# Refining a minibinder against an Arc-like DNA binding domain-containing protein

The target is an Arc-like DNA binding domain-containing protein from Pseudomonadota.

Target sequence, which may be one domain of the protein: MNPIKRRKPEEERREPFKIRLPKRLCEEIRKKAQAANNMKQSHYVEYVLTNAAHPDPSRMLAIDALKKINHDQARLGNLLNSAMTDPDIKSRLNDLEQLFGEIRDTQQTLKAKVLAL

Starting binder sequence: MKISKKRLEEMVDQEELLELIFKAAGGDKELKKLMKEIRKAKKKVMKVHKKEKGEFSPELKKALADFFNLAAEFHGRAAEVLEEMEAEEEAAAQ

This is the structural model for those sequences.
């Protein structure tokens, strides 16, 4: 059995991450980390990200749901059009019900994201 | 073959969601036009269903297809409007 290892678990290993920020913000990070008992800047940023509110991606998630519903509703219309002359509607009814169920599920997700905007 | 009124109403019941999307999209004029067309298409679906005595007839299939194609147009336009709003906000934040 290994004793407590020096290397952190893979999910907790620190990786390099480079970003560009306005000079004013870089100085603010430096000053605040220093005021926090000379905390390393990377640890200060980690603390802030861990404890701060994050941007809500709800608009982008709503856009993705809208595109899926657009595609699925057009497909449903196409299935109905192709079924107008097809006497074997029963073989297509299961496809229609499944597609409608997927549309309903996506609409509920969309409603939640739109309400969060 | 027949389809119940209740089931058909569930399939075309989107008005609350469309209103929420319309408001989130800033009251886009094309979306408002599409909402009017969708409402008309919904009424046509229900009218045809009653006329056909509940049969899932070719006429009902067409009315329902027209409804879903209009609803698809609405959702596609809404995605475009929200994409434009997101791009404008990102540009303004630069």
């Amino acid at each position: 059995m290994n004793p407590i290892k020096r290397r952190k678990p893979e999910e907790e290993r620190r990786e390099p991450f480079k970003i560009r920020l306005p000079k004013r913000l870089c100085e603010e990070i430096r000053k605040k980390a220093q005021a926090a008992n000379n905390m390393k800047q990377s640890h200060y940023v980690e603390y802030v990200l861990t404890n701060a509110a994050h941007p809500d991606p709800s608009r982008m998630l709503a856009i993705d749901a809208l595109k899926k519903i657009n595609h699925d509703q057009a497909r449903l219309g196409n299935l109905l059009n192709s079924a107008m002359t097809d006497p074997d509607i029963k073989s297509r009814l299961n496809d229609l019900e499944q597609l409608f169920g997927e549309i309903r599920d996506t609409q509920q997700t969309l409603k939640a994201k739109v309400l969060a905007l | 073959m027949k389809i119940s009124k209740k089931r058909l109403e569930e399939m075309v019941d989107q008005e609350e969601l469309l209103e929420l999307i319309f408001k989130a999209a800033g009251g886009d004029k094309e979306l408002k036009k599409l909402m009017k067309e969708i409402r008309k298409a919904k009424k046509k679906v229900m009218k045809v269903h009653k006329k056909e005595k509940g049969e899932f007839s070719p006429e009902l299939k067409k009315a329902l297809a027209d409804f879903f194609n209009l609803a698809a147009e609405f959702h596609g336009r809404a995605a475009e409007v929200l994409e434009e709003m997101e791009a404008e906000e990102e540009a303004a934040a630069q």

All structures and outcomes here are predicted by computer rather than measured, and real binding may differ.

## Along the binder's fourth helix

The first mutant carries G76N, midway along the binder's fourth helix, and its modelled interface deteriorates relative to the starting design. Glycine only grazes the target's N70, whereas asparagine rests against it. The closer contact brings no benefit, perhaps because a polar amide gives up water here without finding a hydrogen bond in return. The starting design remains the current lead.

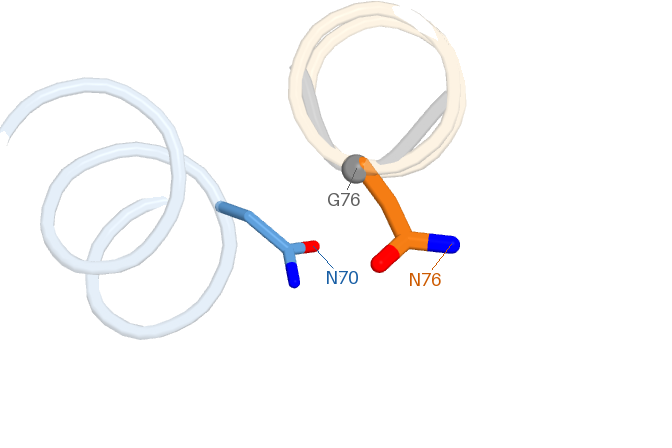
G76N beside the target's N70, with the old side chain in gray, the new one in orange and target residues in blue. Here and below, any dashes link polar atoms that lie close in one sampled model; some don't hold up in repeat predictions, and the text doesn't count them.

E83K, farther along the same helix, is predicted to weaken binding. The original glutamate lies against the target's I63 and forms a salt bridge with its K67. Lysine keeps neither interaction and puts a positive charge near K67, which also loses contact with the binder's A79. Turning attraction into repulsion is the likely cause.

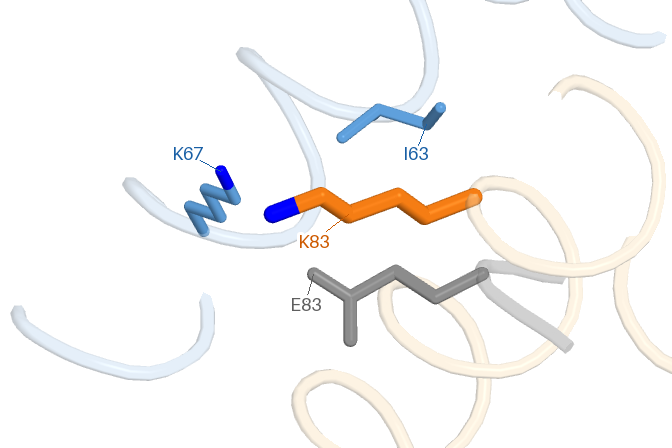
E83K with the target's I63 and K67.

With A72L, in the middle of the fourth helix, the modelled interface deteriorates sharply. Alanine nestles among the target's N70, Q73 and A74. The leucine mutant cannot be placed reliably on the target, so it has no contacts to interpret. The alanine's surroundings suggest that the helices approach too closely here to admit a large, branched side chain.

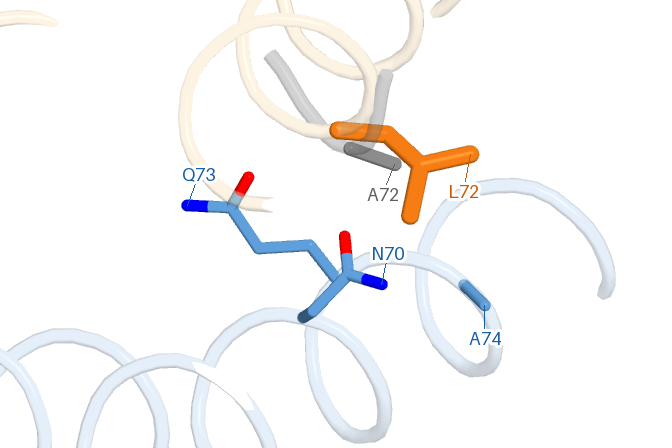
A72L and the target's N70, Q73 and A74.

Two turns earlier, A65Y is predicted to weaken binding. Alanine sits against the target's G77 and L80. Tyrosine keeps G77 and reaches the target's N81 but leaves L80, while the binder's Q14 loses its hydrogen bond to the target's Q73. A target glycine lets a neighboring helix come close, and a bulky ring may disturb that fit well beyond its own position.

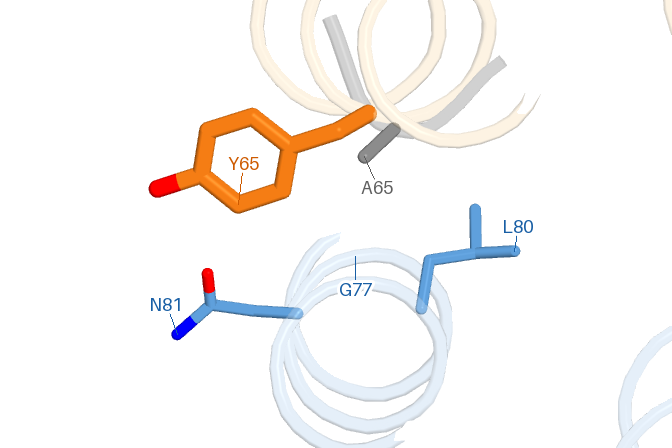
A65Y with the target's G77, L80 and N81.

## Around the target's F100

M11F, in the binder's first helix, leaves the modelled interface about as good as before. Methionine touches the target's F100, and phenylalanine touches both F100 and the nearby E97. Meanwhile, the binder's R7 loses its own contact with F100. The ring seems to redistribute packing without adding much, so the current lead keeps methionine.

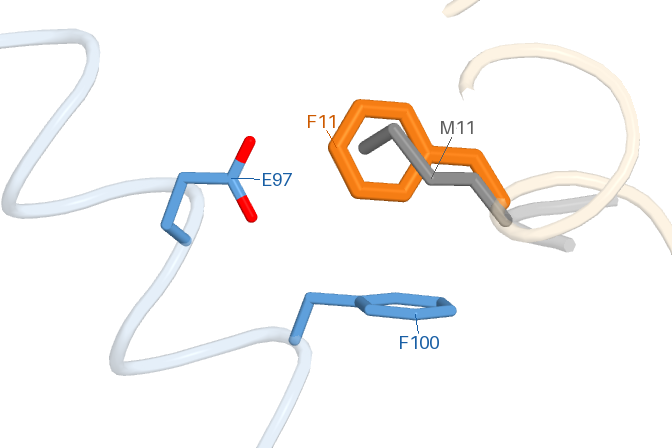
M11F next to the target's E97 and F100.

Predicted binding is essentially unchanged by F68M, in the fourth helix. Phenylalanine spans the target's Q73, L76 and L80. Methionine retains only L76, but a hydrogen bond appears between the backbone of the binder's A72 and the target's Q73. That bond may offset the lost packing, allowing a flexible hydrophobic chain to stand in for the ring. The mutation is not carried forward.

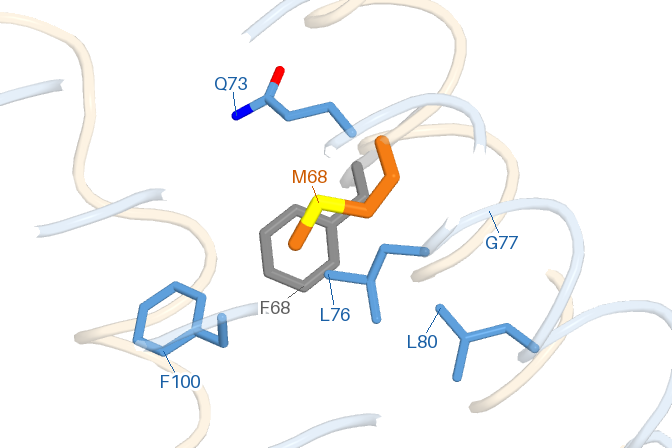
F68M among the target's Q73, L76, G77, L80 and F100.

## The center of the interface and the tip of the fourth helix

A78R, also in the fourth helix, is predicted to weaken binding greatly. Alanine meets the target's L66, a leucine it shares with the binder's I21, H75, A79 and L82. With arginine, no dependable arrangement of the complex emerges. A long, charged side chain probably finds neither room nor enough water in this largely nonpolar cluster.

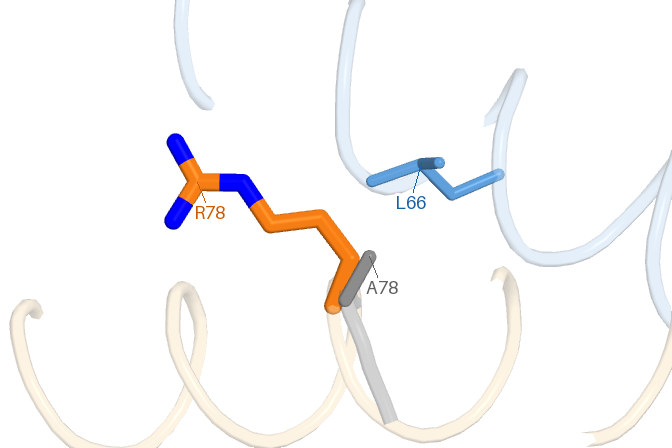
A78R and the target's L66.

The modelled interface deteriorates with H75F, one turn earlier. Histidine lies against the target's L66, I69 and N70 and forms a hydrogen bond to its Q73. Phenylalanine touches all of these and the target's L110 too, but cannot make that bond. Elsewhere, the binder's Q14 gains contact with the target's Q107, and the binder's E86 bonds to the backbone of the target's D56. The binder's A72 and A79, however, part from the target's N70 and K67, respectively. The broader contact apparently fails to repay the loss of a well-placed polar interaction and the close fit around it.

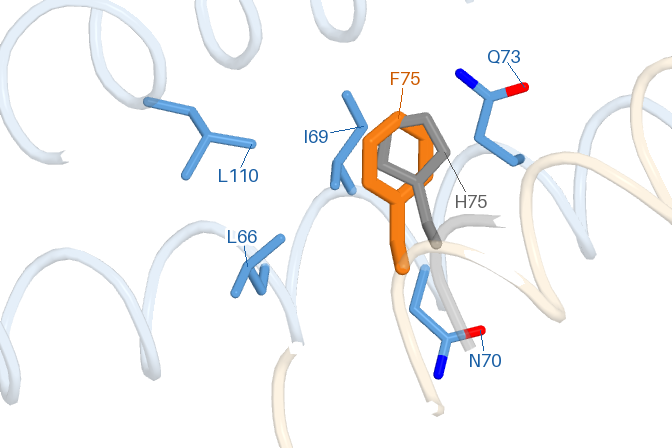
H75F among the target's L66, I69, N70, Q73 and L110.

A71P puts proline in the middle of the fourth helix, and the modelled interface deteriorates severely. Alanine only brushes the target's Q73, yet the mutant yields no trustworthy binding geometry. Proline lacks the backbone hydrogen needed for helical bonding, so it probably distorts the helix that carries most of the interface.

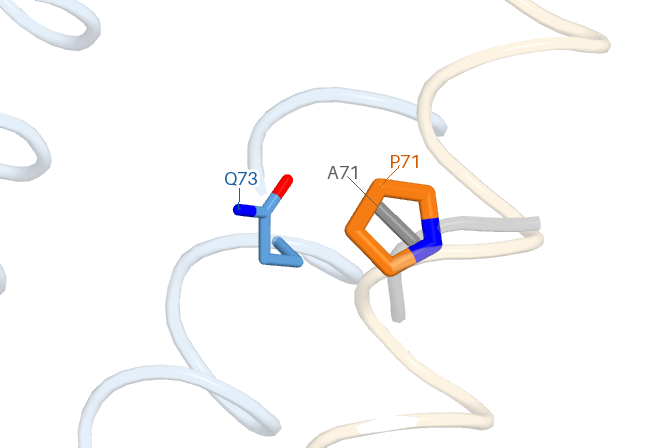
A71P and the target's Q73.

Near the tip of that helix, E89W is predicted to weaken binding. Glutamate forms a salt bridge with the target's R59, whereas tryptophan lies against the target's A53, H54 and P55. The binder's M85 also comes into contact with R59. Accommodating the large ring may pull the binder into a less favorable position, although the contacts alone do not settle the cause.

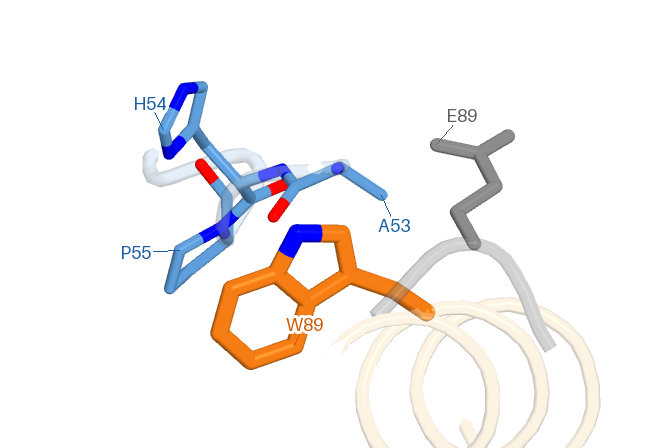
E89W with the target's A53, H54 and P55, the old binder superimposed on the new pose.

I21H, in the binder's second helix, makes the modelled interface deteriorate drastically. Isoleucine bridges the target's L66 and L110, which lie on separate helical stretches. The histidine mutant's placement is too uncertain for its contacts to be read. A flat, polar ring is presumably a poor substitute for a branched hydrocarbon between leucines.

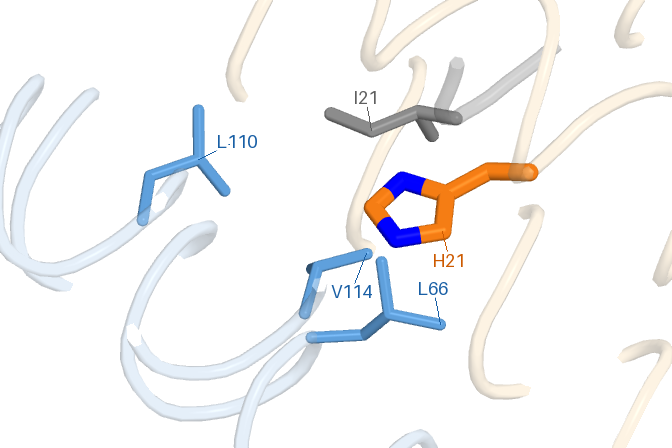
I21H and the target's L66, L110 and V114.

Back in the fourth helix, A78F is predicted to weaken binding by a wide margin. Phenylalanine touches the target's L66 as alanine does, but the binder's I21 loses its hold on the target's L66 and L110. The target's Q73 also loses its hydrogen bond with the binder's Q14, while gaining one with the backbone of the binder's A72. Since arginine and phenylalanine both fare so poorly here, size is the likeliest shared problem.

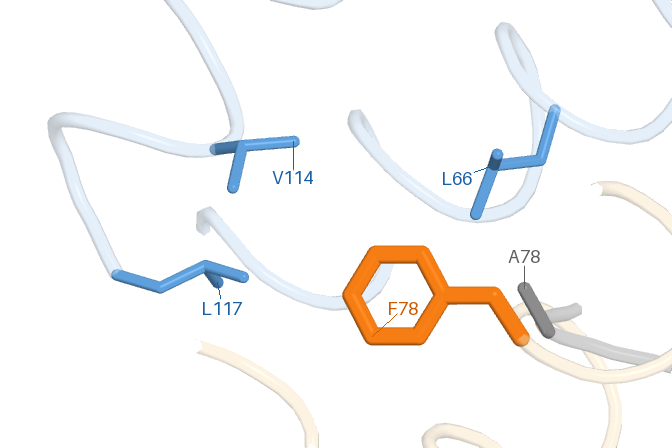
A78F with the target's L66, V114 and L117.

## The fourth helix and the loop leading into it

With K61M, near the start of the fourth helix, the modelled interface improves. Lysine touches the target's A83 and M84 and donates a hydrogen bond to the backbone of A83. Methionine gives up that bond, stays against both residues and also reaches the target's L80 and I89. This patch is hydrophobic, so a flexible, uncharged side chain plausibly suits it better than one ending in a charge. The K61M mutant becomes the current lead.

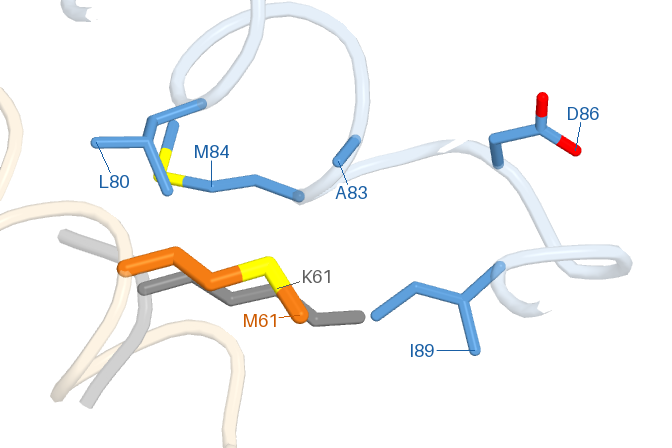
K61M among the target's L80, A83, M84, D86 and I89.

Adding F56M, in the loop just before that helix, makes no appreciable difference to predicted binding. In the current lead, phenylalanine leans on the target's L93, and methionine does the same. Either hydrophobic side chain appears adequate for this contact, and the binder retains F56.

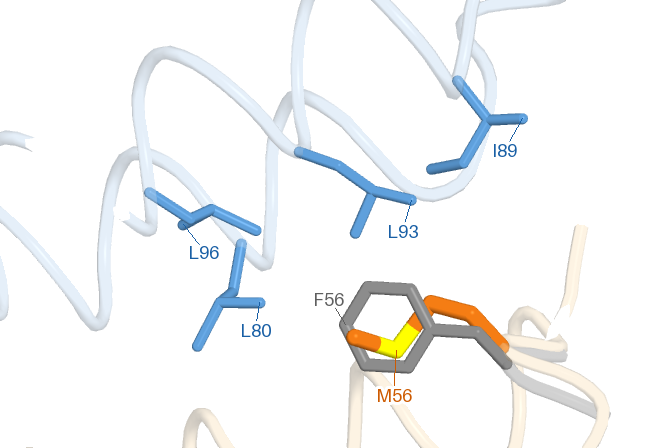
F56M with the target's L80, I89, L93 and L96.

A79V, in the latter half of the fourth helix, is predicted to weaken binding. Valine keeps alanine's contacts with the target's L66 and K67. The losses appear on either side, where the binder's A72 separates from the target's N70 and the binder's L82 from the target's L66. Even this small increase in bulk may wedge the helices apart, and valine's lower preference for helices could contribute.

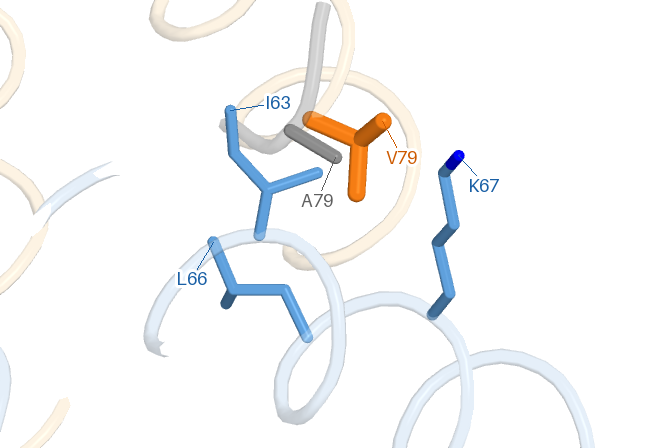
A79V beside the target's I63, L66 and K67.

When N69F is introduced earlier in the same helix, the modelled interface improves. Asparagine only skims the target's A74, G77 and N81. Phenylalanine settles against A74 and G77 and meets the target's N78. Alanine and glycine leave a shallow stretch on the target helix, and the ring seems able to cover it from this position without crowding its neighbors. The current lead now carries both K61M and N69F.

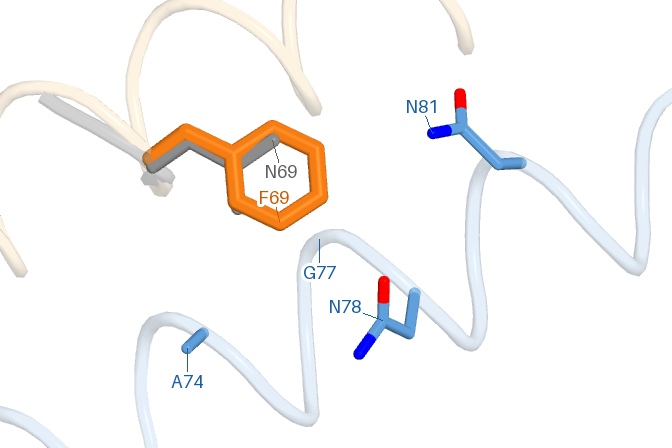
N69F with the target's A74, G77, N78 and N81.

Two residues along, A71H causes the modelled interface to deteriorate. Histidine presses against the target's Q73, which alanine scarcely reaches. In exchange, Q73 loses its hydrogen bond with the binder's Q14 and its contact with the binder's F68, and the binder's L64 leaves the target's L80. The ring probably intrudes on a site that other residues already serve. Taken with the proline result, this suggests a need for a small, helix-friendly residue.

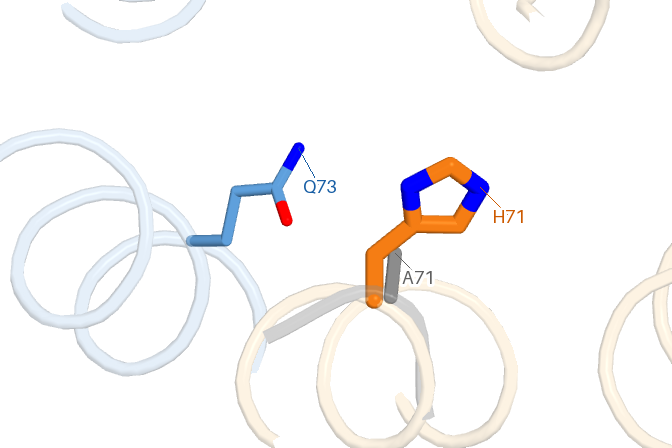
A71H next to the target's Q73.

## The edges of the interface

A24G, toward the end of the second helix, is predicted to weaken binding. Alanine makes faint contact with the target's V114 and L117, and glycine keeps only a light touch on L117. The binder's L20 also loses contact with the target's L115. Removing the methyl group may loosen both the local packing and the helix itself, since glycine makes a backbone more flexible.

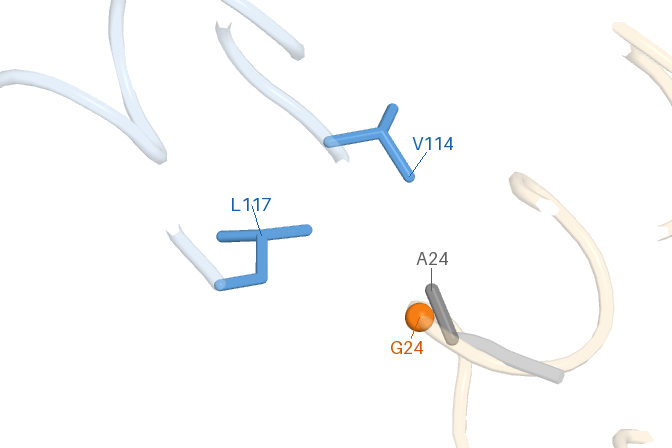
A24G with the target's V114 and L117.

The modelled interface holds steady with E89T, near the tip of the fourth helix. The salt bridge to the target's R59 disappears, while threonine and the binder's A93 both meet the target's A53. The bridge therefore looks replaceable, and its loss alone is unlikely to explain the tryptophan result. With no clear gain, the current lead keeps E89.

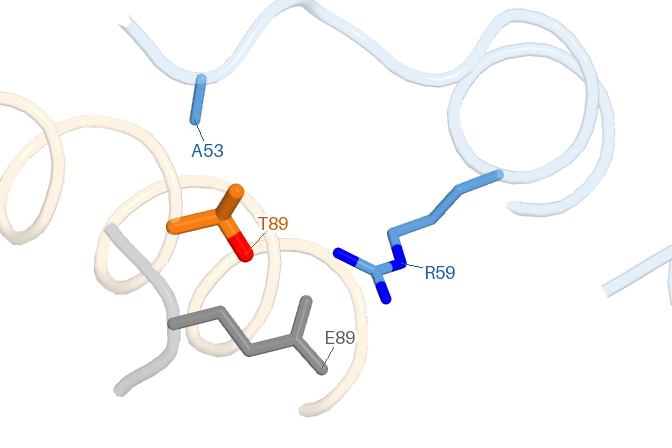
E89T with the target's A53 and R59.

## The interface as a whole

The best design combines K61M and N69F. Its modelled interface is greatly improved over the start and is predicted with confidence.

Final binder sequence: MKISKKRLEEMVDQEELLELIFKAAGGDKELKKLMKEIRKAKKKVMKVHKKEKGEFSPELMKALADFFFLAAEFHGRAAEVLEEMEAEEEAAAQ

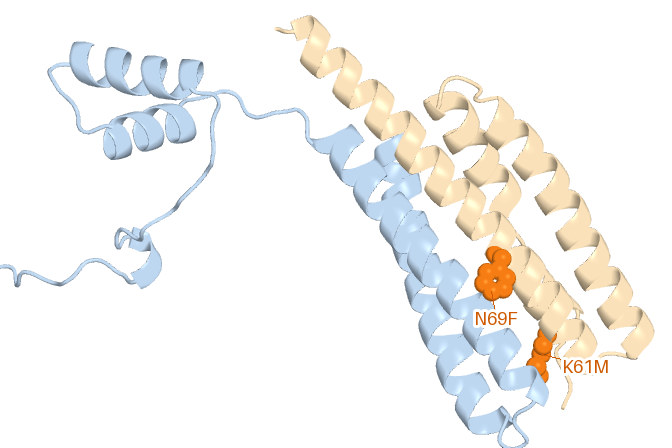
The whole final complex, with the target in pale blue, the binder in pale orange and the side chains that differ from the start as orange spheres.

The predictions favor hydrophobic coverage along the target's helices. The binder's I21 and L82 meet the target's L66, while the binder's L17 and L20 cover the stretch around the target's L110 and L115. Binder position 61 does better with methionine against the target's L80, A83, M84 and I89, and position 69 with an aromatic ring over the target's A74 and G77. At binder positions 11, 56 and 68, methionine and phenylalanine serve about equally well.

They also favor selected polar partners. The binder's H75 and Q14 form hydrogen bonds with the target's Q73, and its acidic E83 pairs with the target's K67. The binder's R7, E16 and E86 form further salt bridges, with the target's E97, K111 and R59, respectively, though no mutant tests their importance.

Where the helices run close together, the predictions favor small residues: alanine at binder positions 65, 71, 72, 78 and 79, and glycine at 76. The changes to avoid most are bulk at 72 or 78, proline at 71 and a polar ring at 21. A positive charge at 83, phenylalanine at 75, tryptophan at 89 and glycine at 24 are also disfavored. On this target, a larger side chain is expected to help where it covers open surface and leaves the neighboring contacts intact.